# Nanobody substitutions at a helical surface of Ycf3

The target is the protein annotated as photosystem I assembly protein Ycf3 from Paramecium, possibly a single domain of it. The binding site is a mostly helical surface that mixes acidic, aromatic and aliphatic side chains. The binder is a 114-residue nanobody, numbered sequentially rather than by an antibody scheme. All structures and binding effects here are computed, not measured, and may be mistaken.

Target sequence: MKNSVIANALNTINQFEFELEYYDSANQINPEIADYYYVKADNLENMNRFEEALEYYDSAIQKNPEKADYFIGKGICKTKILSQYFIPIKKF

Starting nanobody: QVQLVESGGGLVQAEGSLRLSCLVSGDVFSSGTLGWYRQAPGKQREFVARIIHFGLKIYADSVRGRFTISKDNSKKTLYLQMGSLQPEDTAVYYCRLYNGVIYWGQGTQVTVSS

Folding the sequences together gives this model.
């Protein structure tokens, strides 16, 4: 059971990383598509790479500062960072 | 044990509408992150829409304003309401759940004719 859980976790992380490469390529072709920065941020957040995710949330906001969803996502990600420094109710 | 079953695909004329459904079995529906992805022939699977965090909805730029993601917790069903459909929306649409592990449905075909 432990090896199966570890294999599933690694497979999930690999899928998120594969998607990051896809979205990186899409942003190289069209760097003005704000939602792709947001999706990269979400993937990084799912991988517990919260500080990197904040950078991409900021990129999404820079490209489309009128999208409230980007600010909400950034705010939630910030709360997850704070939760790591306290004994939080957050779940993995 | 977790299964995702998509339905609601089909052939539709351009500017038409469809609603896709994804029924999720197991005790993971309300705790997971849910989304829709699509894959056109010869292309990689791409993001369409997600419900993340505490219900925040995000959309690919190509579908914003035309597609709406939603869910019904009591029916354990994720929806994608697709409007103003164009031939470029033709693809197999997949439901995805993430709860620490990624689960995919088998897909439903959407074909938009001009």

Each candidate is built from and compared with the baseline, the best design up to that point.

## CDR3 and the central acidic patch

Y59Q/G100R/I102Q is predicted to destabilize the complex, and the candidate cannot be placed reliably on the target. In the baseline, binder I102 rests on target T12, Q15 and F16 and makes a backbone hydrogen bond to T12. Binder G100 only grazes T12, and Y59 has no steady contact. Polar glutamine may suit this packing poorly, or arginine may crowd it, but the effects are not separable.

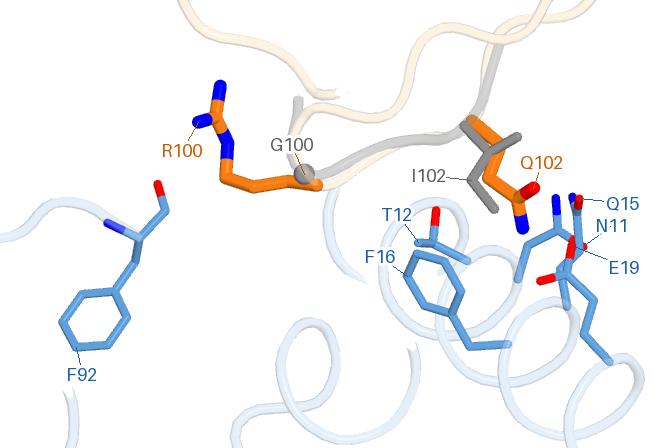
Overlay of I102Q and G100R near target T12, Q15 and F16, with old side chains in gray, new ones in orange and target residues in blue. Dashes in these pictures mark polar contacts in a single prediction; the discussion ignores those that don't recur across predictions.

R50N/H53L/I102S is computed to be strongly unfavorable, with no dependable binding mode. Binder R50 forms salt bridges with target E19 and D42 and a hydrogen bond to N43, while binder H53 hydrogen-bonds to target E45 and touches I76. Asparagine lacks arginine's charge and reach, leucine has no side-chain donor, and serine offers less packing surface at 102. Any of these could contribute.

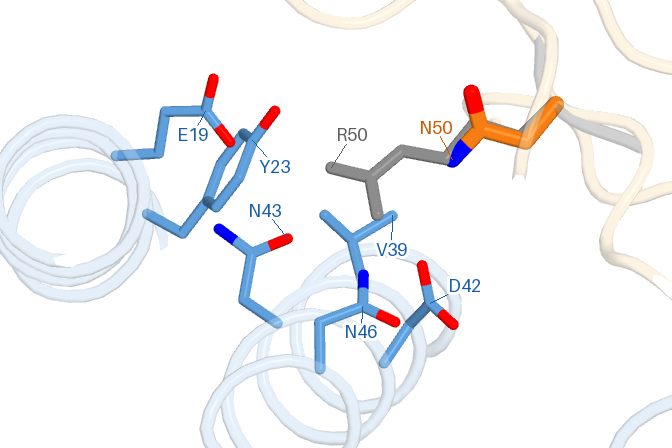
Overlay of R50N among target E19, D42 and N43.

R50L/I58L/I102V is predicted to be very harmful, and its position on the target is uncertain. Leucine at binder position 50 would leave a hydrocarbon facing the target's carboxylates. The other substitutions are conservative, though they reshape side chains that lie against target Y38 (binder I58) and T12, Q15 and F16 (binder I102).

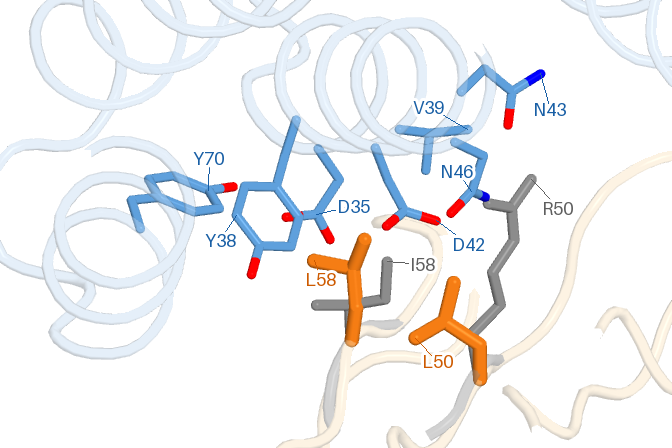
Overlay of R50L and I58L near target Y38, V39, D42 and N43.

R50G alone is predicted to destabilize the complex severely, and no convincing pose remains. Glycine removes the side chain that links target E19, D42 and N43. The acidic patch therefore appears to need a long, positively charged partner, whose loss could by itself account for the two preceding results.

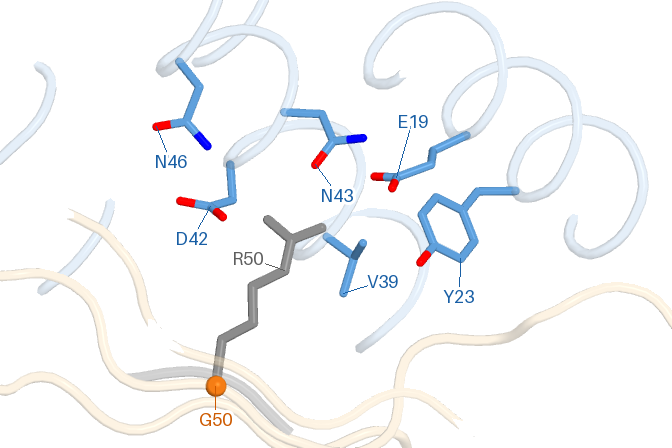
Overlay of R50G facing target E19, D42 and N43.

## CDR2 along the Y38 helix

I58M is computed to be unfavorable and yields no reliable pose. Binder I58 lies against the ring of target Y38. Methionine is also hydrophobic, but it is longer, unbranched and more flexible, so shape probably matters here as well as nonpolar character.

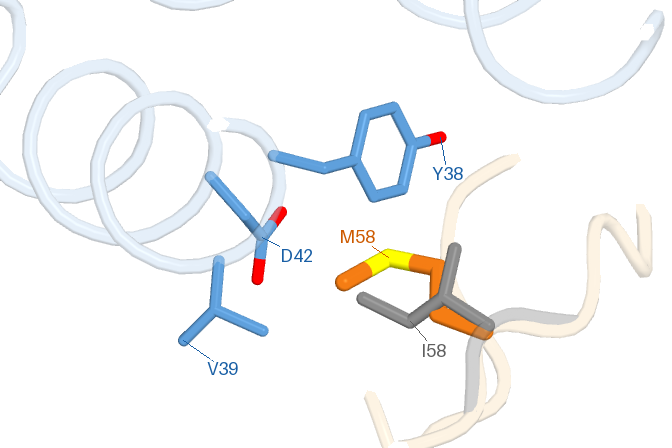
Overlay of I58M beside target Y38, V39 and D42.

L56S is predicted to stabilize the complex. Binder L56 rests on target D69 and I72, whereas serine sits against Y38 and D69 and hydrogen-bonds to both. Nearby, binder F54 gains contact with target I72 and I76, and binder H53 loses its contact with I76. A small hydroxyl plausibly serves the polar groups better than leucine, leaving the aliphatic patch to phenylalanine. L56S enters the baseline.

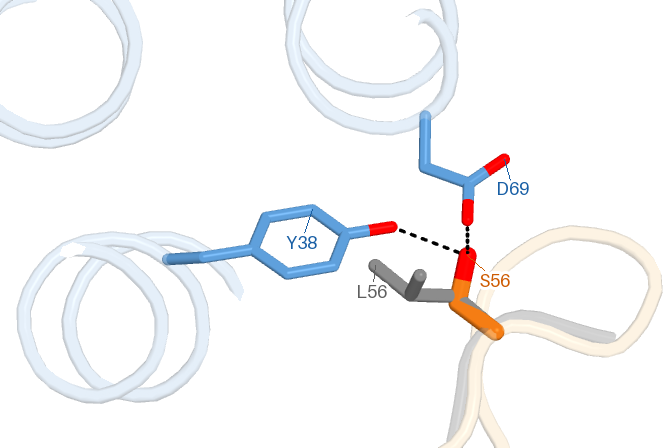
Overlay of L56S with target Y38 and D69.

I58V is predicted to be harmless, with no clear gain. Valine keeps the contacts that isoleucine now makes with target D35 and Y38, and adds V39. Binder H53 regains target I76, but binder F47 and F54 lose target Y22 and I72, respectively. Retaining the β-branch may explain why valine is tolerated where methionine is not. The baseline keeps I58.

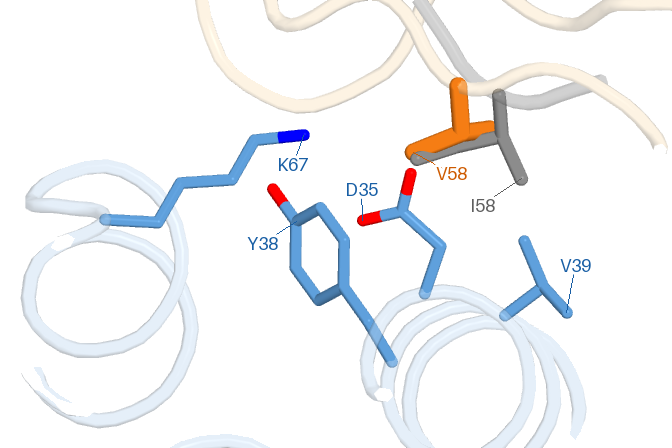
I58V next to target D35, Y38 and V39.

R50I/F54V/Y59V/R96N is computed to be highly unfavorable, and the nanobody finds no well-defined placement. The candidate lacks both R50 and R96, the binder arginines that pair with target E19. It also shrinks binder F54, which covers target I72 and I76, and Y59, which only brushes target Y36. Lost charge complementarity is a likely cause, but R96's share is unknown.

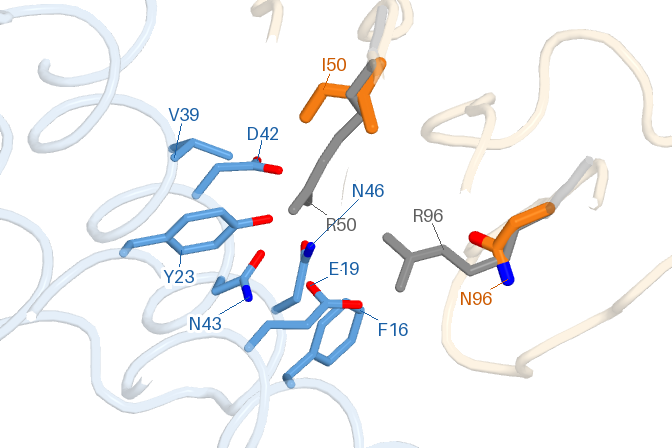
Overlay of R50I and R96N around target E19, D42 and N43.

I52T/S56D/I58V/Y98N is predicted to destabilize the complex greatly, leaving the pose unresolved even though binder R50 is intact. Binder I52 lies on target Y38 and D42. Binder Y98 spans target T12, F16 and N46 and hydrogen-bonds to the N46 backbone. Their smaller, polar replacements would offer less packing, and aspartate at 56 would face the like charge of target D69. No single cause is isolated.

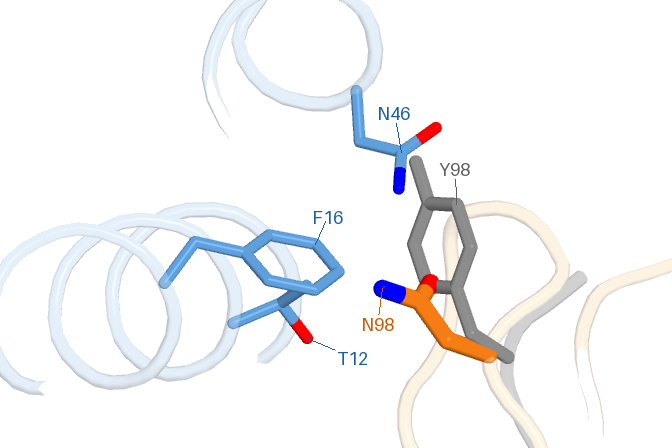
Overlay of Y98N near target T12, F16 and N46.

## CDR1 and the neighboring loops

T33K/I58V/N99D is computed to be favorable. Binder T33 has no steady contact, but lysine reaches target D42, forming a salt bridge, and hydrogen-bonds to target N46. Binder V58 again adds target V39, and binder H53 picks up a hydrogen bond to target E45 and contact with I76. Binder position 99 has no lasting contact before or after. Because I58V alone is neutral, the added positive charge is the likeliest source of the gain, although it is not tested separately. All three substitutions are carried forward.

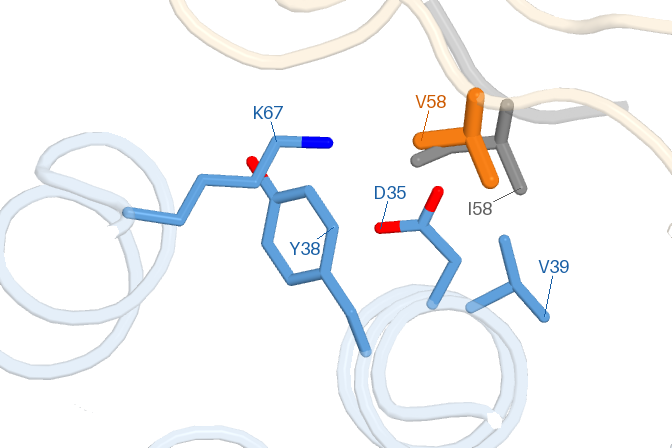
I58V against target D35, Y38 and V39.

R50E/F54Y/V58Y/Y98T is predicted to be very harmful, and no trustworthy pose emerges. Glutamate at binder position 50 would confront target E19 and D42 with a like charge. The other substitutions add a hydroxyl by target I72 and I76, put a bulky ring where valine fits against D35, Y38 and V39, and remove the ring covering F16. Repulsion is plausible, but its contribution cannot be separated.

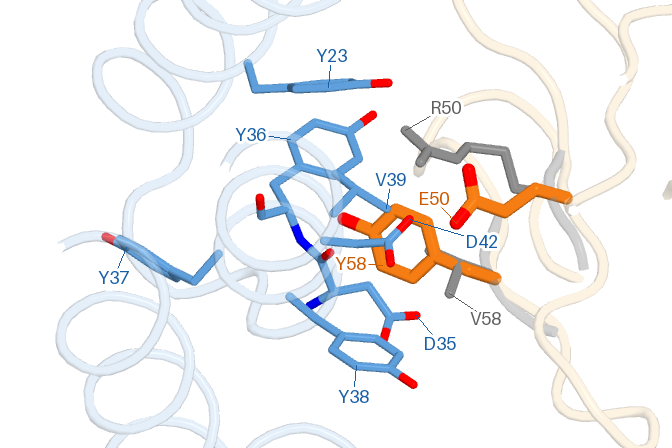
Overlay of R50E and V58Y near target D35, Y38, V39 and D42.

K33T/S56M/V58I/V101I is computed to be strongly unfavorable, and the nanobody adopts a different pose. Binder M56 now meets target F18, and binder I58 meets target Q15, F16 and E19. Binder position 101 moves from target N8 to I33, while binder T33 only skims target E19, Y22 and Y23. Losing the lysine's salt bridge and the serine's hydrogen bonds together may release the original arrangement.

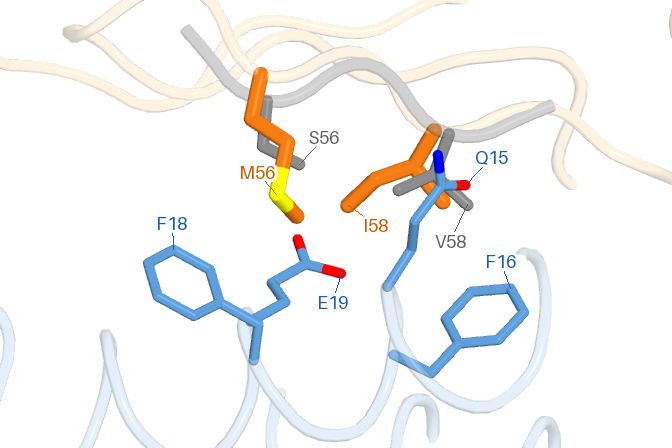
Overlay of V58I and S56M with target Q15, F16, F18 and E19.

R50N/F54M/Y59H/I102F is predicted to destabilize the complex markedly. Binder positions 50, 54 and 59 end up without steady contacts, forfeiting the arginine's salt bridges and the packing on target I72 and I76. Binder F102 still touches target T12, Q15 and F16 but lacks the backbone hydrogen bond to T12. Binder V101 also loses target N8, and binder W104 its hydrogen bond to target Q15, so the loss extends across both CDR2 and CDR3.

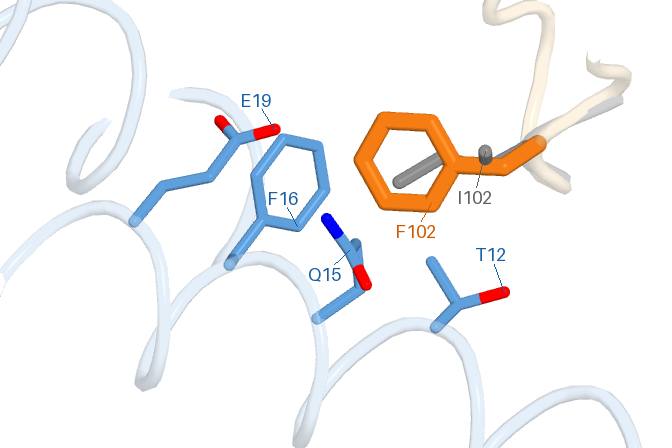
I102F near target T12, Q15 and F16.

S31D/G32S/L34M/V101I is predicted to be helpful. The three CDR1 positions make no steady target contact in either form, and binder I101 touches target N8 just as valine does. The contacts do not explain the gain, though an effect on loop shape is possible. All four substitutions join the baseline.

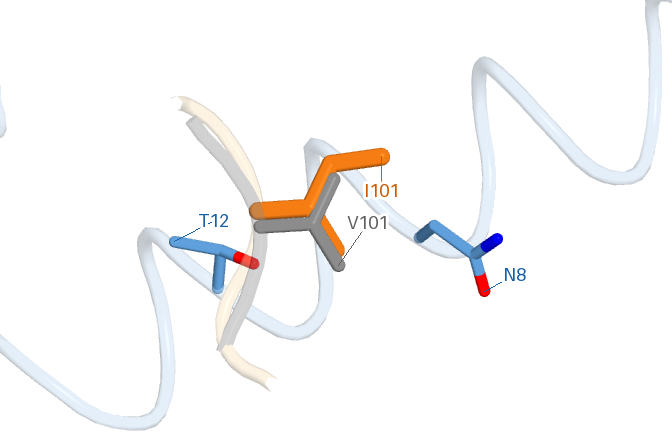
V101I beside target N8 and T12.

## The edges of the interface

K33R/S56G/I101L is computed to be unfavorable. Binder R33 keeps the salt bridge to target D42 and adds one to E45, but touches N46 without lysine's hydrogen bond. Like lysine, it lies near the positive charge of target K80. Binder G56 gives up the hydrogen bonds to target Y38 and D69, while binder L101 reaches target A9 as well as N8. Binder H53 gains packing on target Y57, and binder R50 loses its contact with target V39. The missing serine hydroxyl may outweigh the additions.

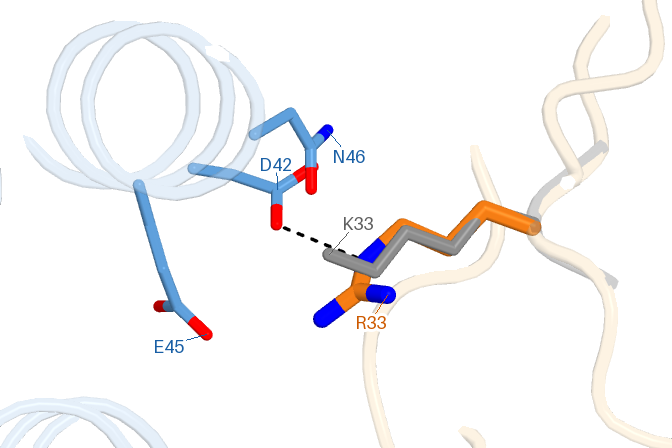
K33R among target D42, E45 and N46.

I102F alone is predicted to be very harmful. Phenylalanine touches the same target residues as isoleucine, T12, Q15 and F16, but the backbone hydrogen bond to T12 disappears, as does the bond from binder W104 to target Q15. Binder E46 and R50 lose their packing on target Y22 and V39, respectively, and new contacts from binder H53 to target Y38 and Y57 do not compensate. The larger ring probably pushes CDR3 out of its close fit against the helix.

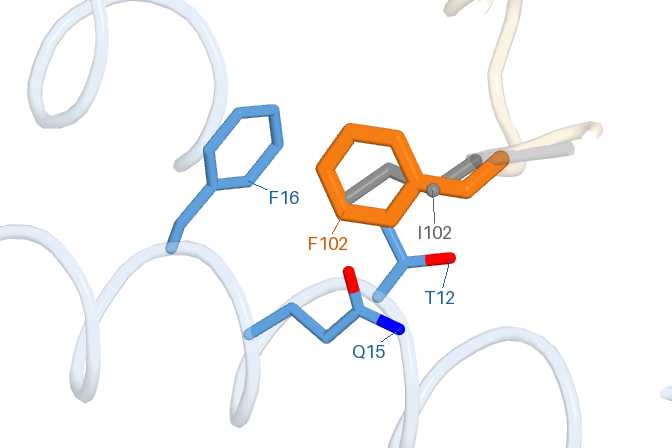
I102F against target T12, Q15 and F16.

H53K/Y98V/I102Y is predicted to destabilize the complex severely, with no credible placement. Binder H53 hydrogen-bonds to target E45 and Y57 and rests on G73 and I76, a fit that flexible lysine may not reproduce. Valine at 98 removes the ring lying on target T12, F16 and N46. Tyrosine at 102 resembles the poorly tolerated phenylalanine and might suffice to explain the result.

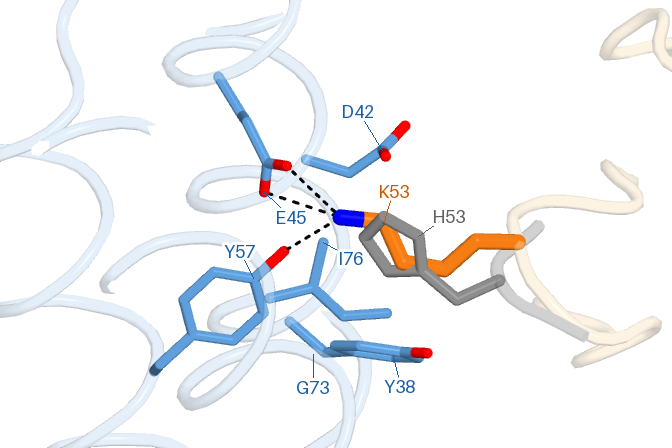
Overlay of H53K near target E45, Y57, G73 and I76.

K57Q is computed to be essentially neutral. Binder K57 makes only glancing contact with target K67 and D69, and glutamine merely grazes K67. Charge seems to matter little at this peripheral position, and the baseline retains lysine.

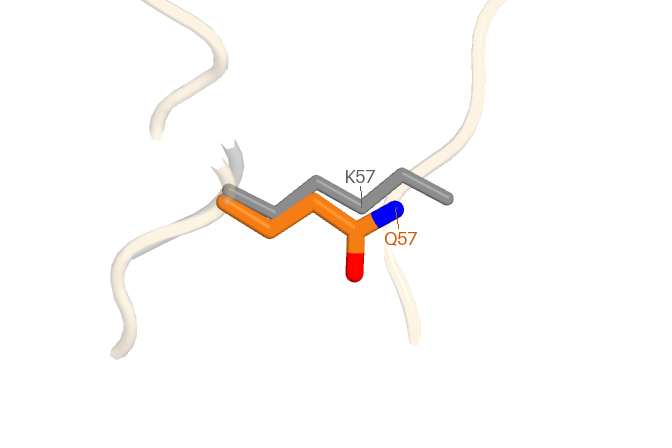
K57Q, with no target residue close enough to be drawn.

## The complex and the target's preferences

The best design overall carries S31D/G32S/T33K/L34M/L56S/I58V/N99D/V101I. It is predicted to be far more favorable than the starting nanobody, and its interface is modelled with confidence.

Final nanobody: QVQLVESGGGLVQAEGSLRLSCLVSGDVFSDSKMGWYRQAPGKQREFVARIIHFGSKVYADSVRGRFTISKDNSKKTLYLQMGSLQPEDTAVYYCRLYDGIIYWGQGTQVTVSS

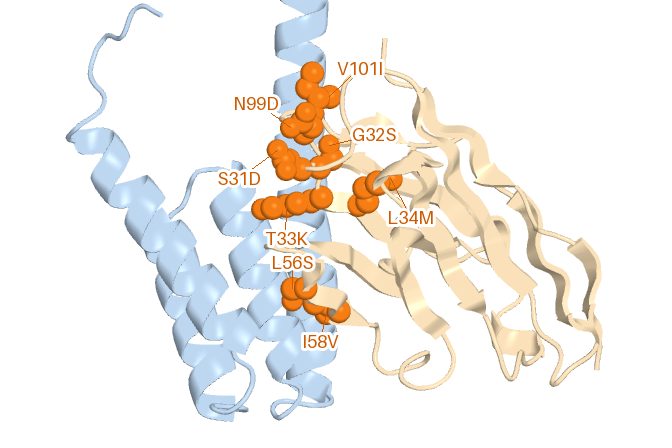
The whole final complex, with the target in pale blue, the binder in pale orange and side chains that differ from the start as orange spheres.

The predictions favor positive charge facing target E19 and D42. Binder R50 bridges both, and every candidate replacing it fares much worse. Binder R96 and K33 add salt bridges to E19 and D42, respectively, although neither is tested alone.

Around target Y38, the predictions favor a small hydroxyl at binder position 56, which also bonds to target D69, and a compact β-branched residue, valine or isoleucine, at 58. Against target T12, Q15 and F16, they favor isoleucine at binder position 102, with its backbone hydrogen bond intact. Binder I52, H53, F54 and Y98 supply further packing and, from H53 and Y98, hydrogen bonds, but are changed only in combinations, so their individual importance is less certain.

The changes to avoid, on these predictions, are removing or reversing the charge at binder position 50, placing methionine at 58 and introducing an aromatic ring at 102. A replacement can touch the same target residues and still be unfavorable when the hydrogen bonds around it are lost.